Target: ribitol-5-phosphate cytidylyltransferase, from Bacteria (the sequence shown may be one domain of it).

Target sequence: MTVSALIFAGGTGKRMNTKTLPKQFLELHGKPIIIHTIEHFEAHSEIKDIVVVCVDDWLDYCKDLLAKFNIKKVSQVVPGGETGQMSIFNGLETLREKYQGNDDYVLIHDGVRPLIDEEIISKNIESVKKYGTAITVKPVIETVVQVDEEDIINNVIERSTCQTAVAPQSFVLSEIYSLHMRAQAEKLFDMTDSATLARYYGLSLHTVMGGSENIKITTPSDFYIFRAIYEARENAQIFG

Starting binder sequence: SLFVIAKVFDFGDYYLIIVLVFRRKNEDDEDDEELKSEETVFVPKADVKDEEEVKKIAQALALELLKKQ

Predicted complex (target, then binder):
């Protein structure tokens, strides 16, 4: 029984002011965002293996960064696909070739979500071992509406019954791998996230509540929020 | 045009308020943002009733920061 992490990073850099460097490699205090993210999994005692999925042109750069920051648990860095779903599949295929049993687990996480902690990783592992799934969520703070094709609001959803699915999203490796194979056979290549894909095929998804700070860094404002929270955490550790 | 983002986070014994003011240079391109101002404030949880009160403080801070531009 092995618990692995799959960290994928393959978005465009368009929203960040980084025309040539992918956003996962932008640095805070001399350390790329993706390395901030990976270190949480590297440091977790129950995570035995890490696979990183990265845009093909940056594979060697990513490997150099892993070496520079002394990351030991990343066993492979593999190229992404044409969609987020296919990038995740490339990582799952790599893990599935290595772990062929039915009792191995995978935590799927965005490389640009650096504001997680040991607790949320532990909760994901506990939940996936107990229930077969773990979907990290956070509360919905704003009103959620349903609109039609004419941009008219047709429904206001009770937000106390809603949660935002974020990451990590955790599964039995053999099961999520099989669902990806099924989706590809059915010509479905661009599902929103692993929770959406799994739910489409009827898998029961159990939630793990996380914090609102677990943001995906996609815009300049996201980076400044990340910096502020990171610095606040650093100051609390010094004085605590 | 100017716009403001105000966020409140749970931070142990404190709430953390982050307020950012941006200028959007091209009104038709929502990704063209320039940071103009930033404020970070810690509010002890003992000083407020709940998170909703902190959100009101964040809104007031956001308005004050916009006025300074």

Nothing described here has been made or assayed; every structure, and every effect on binding, is a computed prediction.

The first mutant is compared with the starting design, which serves as the parent until another design replaces it. It carries two mutations: V to Q at position 8, in strand 1, and E to F at position 38, in strand 3. In the parent, V8 makes no steady contact with the target, while E38 forms a salt bridge with the target's R227. If both mutations are made, binding to the target is likely to be poorer, so the parent stays. In the model, Q8 only grazes S212 of the target, and F38 lies against A228. The likely cost is the lost charge pairing with R227, which a phenyl ring cannot replace, though the pair does not separate the two mutations.

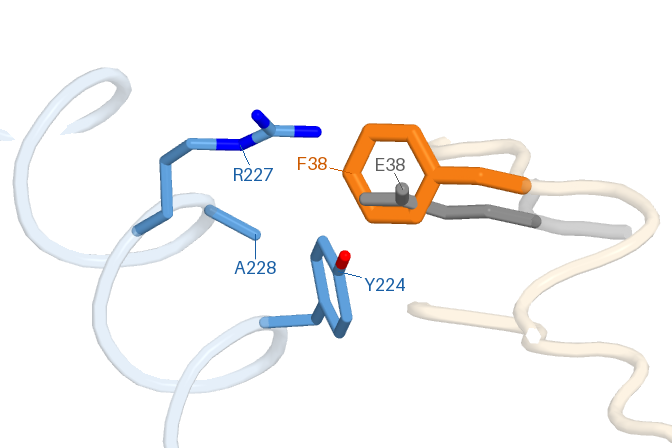
E to F at position 38, with the old side chain in gray, the new one in orange, and the target's Y224, R227 and A228 in blue. Each close-up shows one of several predicted models, with close polar atoms joined by dashes; some don't hold up in repeat predictions, and the text doesn't count them.

Change: L to M at position 35, in strand 3, where the parent's L35 rests against Y224 of the target. Predicted effect on the binder's hold on the target: neither tighter nor looser. The parent is kept. M35 rests against the same tyrosine, and the two side chains are probably close enough in size and greasiness to be interchangeable here.

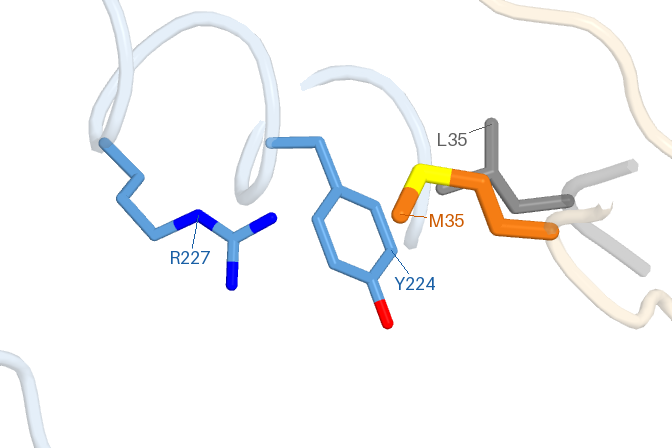
L to M at position 35, shown with Y224 and R227 of the target.

The next mutant has F to H at position 9, in strand 1. The parent's F9 reaches four target residues: S212 and E213 in a loop, and I225 and I229 on a helix. Against the target, this mutation is predicted to make for a much worse binder, and the parent stays. The model finds no reliable placement for H9, so there are no new contacts to read. A plausible reason is that histidine, smaller and more polar than phenylalanine, is a poor match for the two isoleucines.

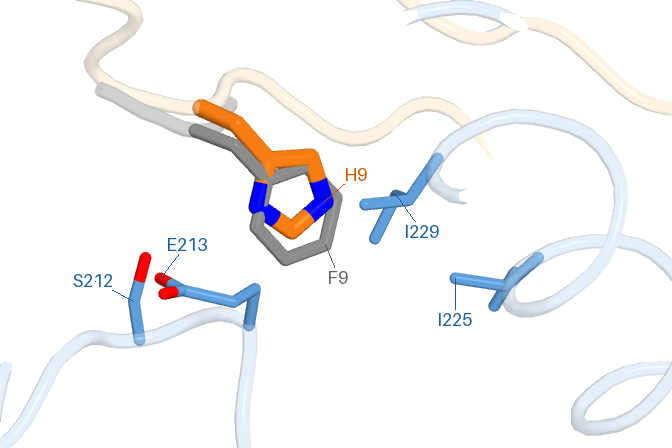
F to H at position 9, shown with S212, E213, I225 and I229 of the target.

Another mutant of the same parent combines F to H at position 9 with F to M at position 11, also in strand 1. F9 has the four contacts just described, and F11 sits against the target's A232, R233 and A236. Predicted binding of the target by this binder after the two mutations deteriorates, and the parent is retained. H9 now keeps only I229, and M11 touches I229, A232 and R233 lightly. L16 of the binder gains a contact with A232, which does not make up the difference. The loss fits the replacement of two large aromatic side chains by ones that cover less of the helix. Why this pair is predicted to do less harm than H9 alone is not clear from the contacts.

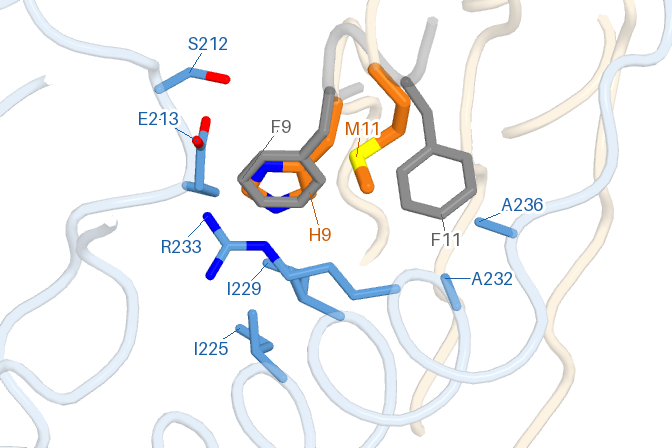
F to H at position 9 and F to M at position 11, shown with S212, E213, I225, I229, A232, R233 and A236 of the target.

Two mutations follow at places with little contact: S to G at position 1, in strand 1, and T to I at position 40, in strand 3. S1 has no steady contact with the target, and T40 only brushes A228. If both are made, predicted binding to the target is likely to be comparable, and the parent is not replaced. G1 still touches nothing steadily, while I40 now lies firmly against A228. One more greasy contact with a small alanine is probably worth little here.

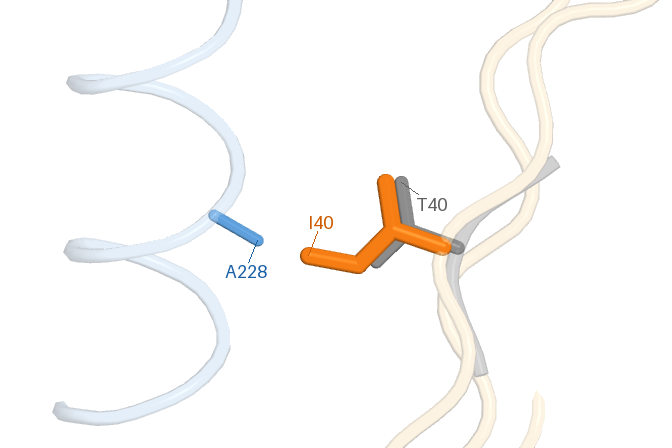
T to I at position 40, shown with A228 of the target.

Change: F to N at position 9 together with E to F at position 38. In the parent, F9 covers S212, E213, I225 and I229 of the target, and E38 pairs with R227. Predicted effect on the binder's hold on the target: much looser. The parent stays. Neither new side chain can be placed with confidence. The mutant swaps a greasy side chain for a polar one beside isoleucines and a charged one for a greasy one beside an arginine; both changes probably hurt, but their shares cannot be told apart.

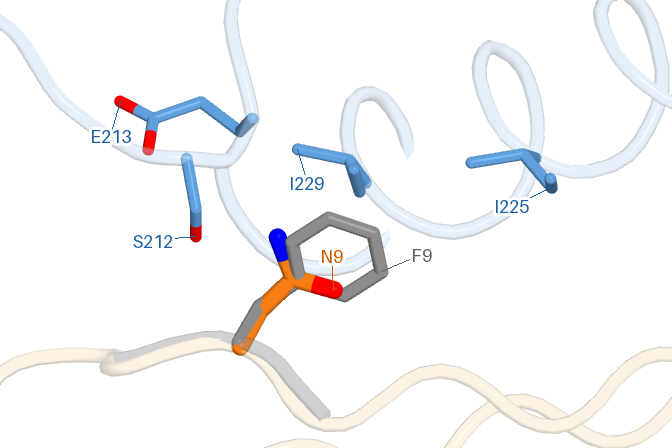
F to N at position 9, shown with S212, E213, I225 and I229 of the target.

The next pair is F to A at position 9 and L to H at position 35. F9 holds its four target contacts in the parent, and L35 rests against Y224. Against the target, the pair is predicted to make for a worse binder, and the parent is kept. A9 has no steady contact left, while H35 still meets Y224. Other parts of the binder shift: K7 and E33 each hydrogen-bond to the backbone of the target, at S212 and S221 respectively, E33 also settles against P220, and L20 loses S221. These gains do not offset the loss, most likely because alanine is too small to fill the place of phenylalanine.

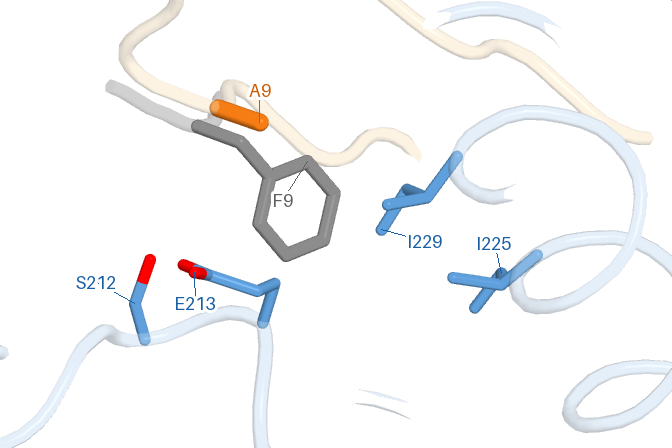
F to A at position 9, shown with S212, E213, I225 and I229 of the target.

A single mutation, L to D at position 20, falls in strand 2, where the parent's L20 lies against S221 and Y224 of the target. Predicted binding of the target by this binder after the mutation deteriorates sharply, and the parent remains. The model gives D20 no dependable position. A negative charge probably pays a high price for being buried where a greasy side chain met the face of the target.

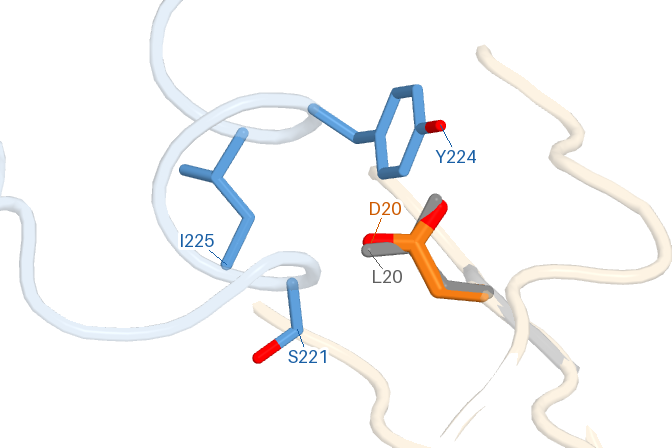
L to D at position 20, with the mutant laid onto the parent's pose, shown with S221, Y224 and I225 of the target.

Next come F to M at position 9 and L to F at position 35. As before, the parent's F9 spans S212, E213, I225 and I229 of the target, and its L35 meets Y224. If both mutations are made, binding to the target is predicted to be poorer, and the parent stays. M9 keeps E213 and I229 but gives up S212 and I225. F35 still lies against Y224. E33 gains P220 and hydrogen bonds to S221, and L20 loses S221. The narrower reach of methionine at position 9 is a likely part of the loss, though F35 may contribute.

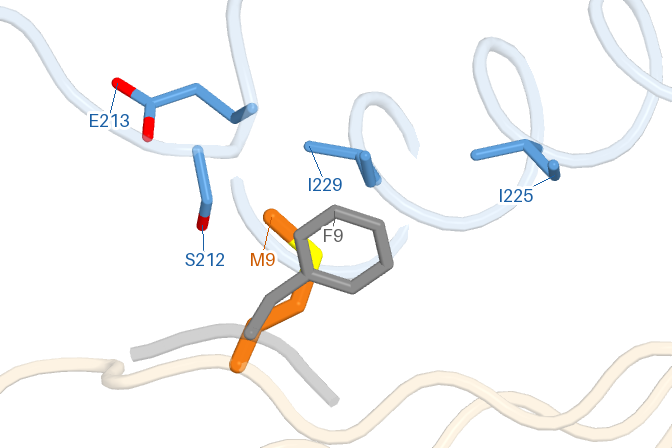
F to M at position 9, shown with S212, E213, I225 and I229 of the target.

Change: K to R at position 7, in strand 1, and L to R at position 20, in strand 2. In the parent, K7 lies along I225 of the target, and L20 sits against S221 and Y224. Predicted effect on the binder's hold on the target: much looser. The parent is kept. Neither arginine has a trustworthy placement. K to R preserves the positive charge, so the charge newly introduced at position 20 is the likelier culprit, although this pair alone does not prove it.

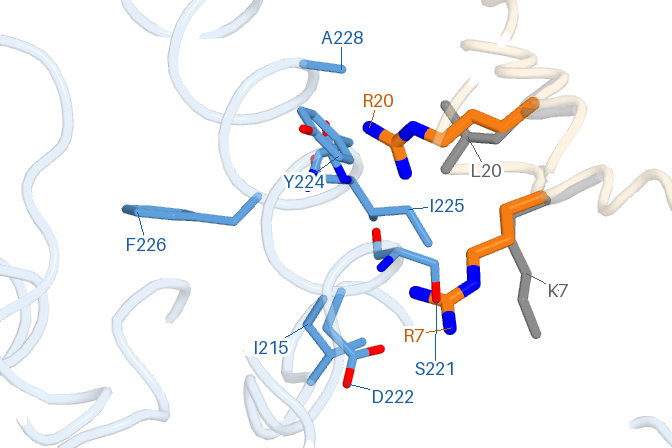
K to R at position 7 and L to R at position 20, with the mutant laid onto the parent's pose, shown with I215, S221, D222, Y224, I225, F226 and A228 of the target.

Another double mutant joins F to M at position 9 with F to D at position 42, in strand 3. F9 has its usual four target contacts, and F42 sits against A232. Against the target, these mutations are predicted to make for a far worse binder, and the parent stands. No confident contacts can be read for M9 or D42. An acidic side chain is probably unwelcome beside A232, but position 9 changes too, so the blame stays shared.

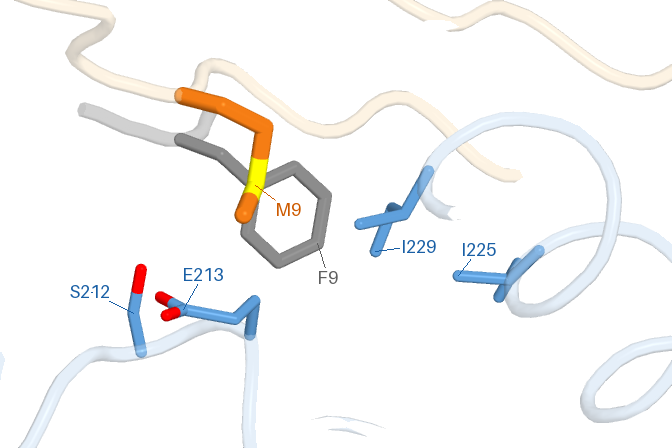
F to M at position 9, shown with S212, E213, I225 and I229 of the target.

At position 22, in strand 2, the mutation is F to Y. The parent's F22 lies against P220, S221 and Y224 of the target. Predicted binding of the target by this binder after the mutation deteriorates, and the parent is retained. Y22 merely skims S221, while E33 picks up P220 and a hydrogen bond to the backbone of S221. The added hydroxyl probably makes this greasy contact harder to keep, and the new contacts of E33 do not compensate.

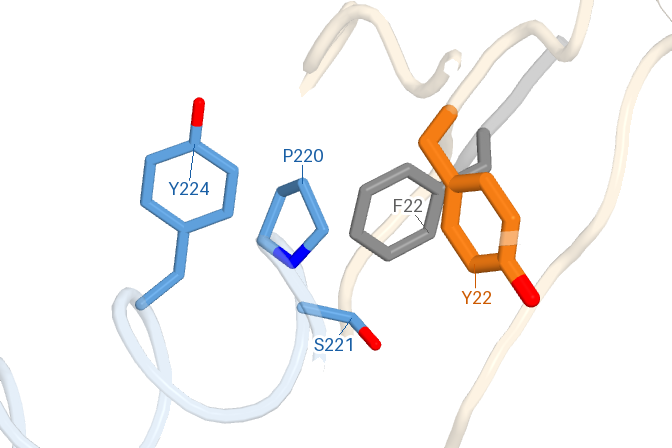
F to Y at position 22, shown with P220, S221 and Y224 of the target.

The next mutation, E to Q at position 33, lies in the loop between strands 2 and 3. In the parent, E33 has only light contact with P220 and S221 of the target. If the mutation is made, binding to the target is likely to be better, so this mutant becomes the parent and carries Q33 forward. Q33 lies against P220 and hydrogen-bonds both to S221 and to its backbone, while L20 loses its contact with S221. Glutamine keeps the length of glutamate but sheds the charge, which probably suits this uncharged patch of the target.

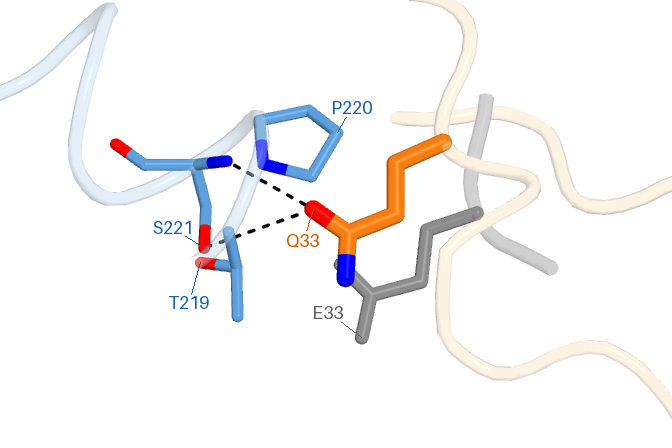
E to Q at position 33, shown with T219, P220 and S221 of the target.

Change, made in the Q33 parent: F to Y at position 9 and D to T at position 10, both in strand 1. F9 covers S212, E213, I225 and I229 of the target, and D10 has no steady contact. Predicted effect on the binder's hold on the target: neither tighter nor looser. The parent stays. Y9 keeps all four contacts, and T10 still makes none. Tyrosine retains the aromatic ring, which probably explains why it is tolerated.

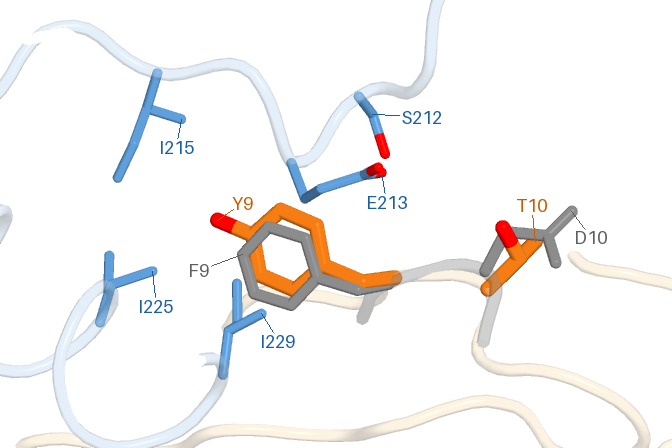
F to Y at position 9 and D to T at position 10, shown with S212, E213, I215, I225 and I229 of the target.

The next mutant pairs K to R at position 7 with E to D at position 38. K7 lies along I225 of the target in the parent, and E38 forms the salt bridge with R227. Against the target, the pair is predicted to make for a better binder, so R7 and D38 join Q33 in the new parent. The direct contacts do not explain this: R7 only grazes I225, D38 only grazes R227, and Q33 loses its hydrogen bonds to S221. Elsewhere, I18 gains I225, L20 regains S221 and F22 gains P220. The improved greasy packing may outweigh the losses, but neither mutation can be credited alone.

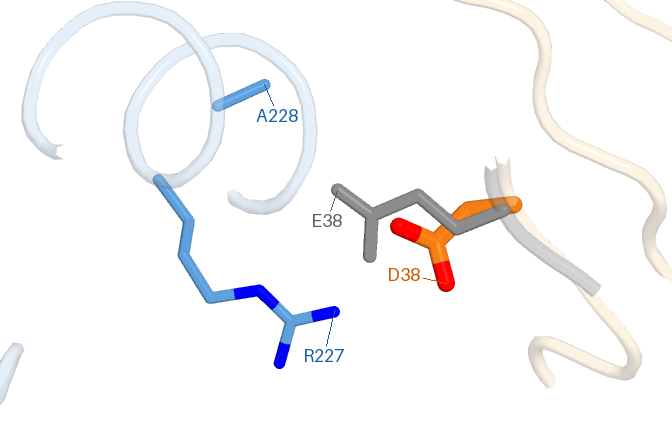
E to D at position 38, shown with R227 and A228 of the target.

The last mutant has F to L at position 22 and E to P at position 30, in the loop. The parent's F22 sits against P220, S221 and Y224 of the target, and E30 has slight contact with P220. Predicted binding of the target by this binder after the two mutations improves, and both are carried forward. L22 keeps only Y224, and P30 has no steady contact, yet Q33 recovers its hydrogen bonds to S221 and its backbone. Proline is rigid and may help to settle the loop, but the pair leaves the separate contributions unresolved.

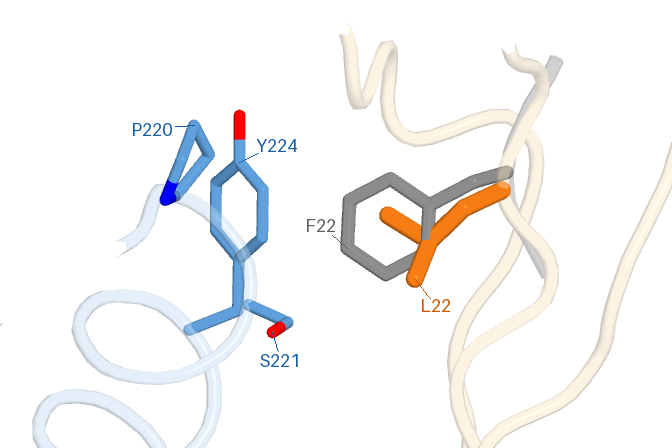
F to L at position 22, shown with P220, S221 and Y224 of the target.

This last mutant is the best design overall, predicted to bind far better than the starting one. It differs from the start by K7R, F22L, E30P, E33Q and E38D.

Final binder sequence: SLFVIARVFDFGDYYLIIVLVLRRKNEDDPDDQELKSDETVFVPKADVKDEEEVKKIAQALALELLKKQ

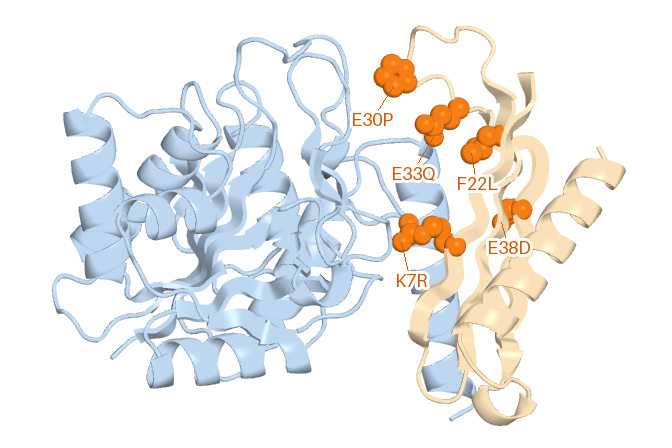
The whole final complex, with the target in pale blue, the binder in pale orange, and the side chains that differ from the start as orange spheres.

This target presents a mostly greasy helix, running from S221 to A236, beside a polar loop, and the predictions favor a binder that matches both. Position 9 carries much of the interface and calls for a large aromatic side chain: F and Y are predicted to serve equally, H alone is much worse, and N, A and M appear only in weaker combinations. Position 20 needs a greasy side chain such as L. D is strongly disfavored there, and R probably is too, since K7R, its partner in that pair, also appears in an improved one.

At position 35, L and M are equivalent against Y224; H and F remain open, because each was tried only alongside a change at position 9. Position 22 also favors a purely greasy side chain: Y is worse than F, while L is accepted within an improved pair. F11 and F42 meet the helix near A232, and the losses on changing them, though never isolated, advise keeping them greasy. L16 and I18 line the same helix in the final model but were never varied.

In the loop, Q at position 33 is the clearest single gain, meeting P220 and S221 without a charge, and D31 forms a salt bridge with K23 of the target in the final model. Near R227, position 38 appears to prefer an acidic side chain to F, though D and E have not been compared in isolation. The predictions advise against charges within the greasy face, against small or polar replacements at position 9, and against counting on extra contacts at the edges, which several weaker mutants also gain.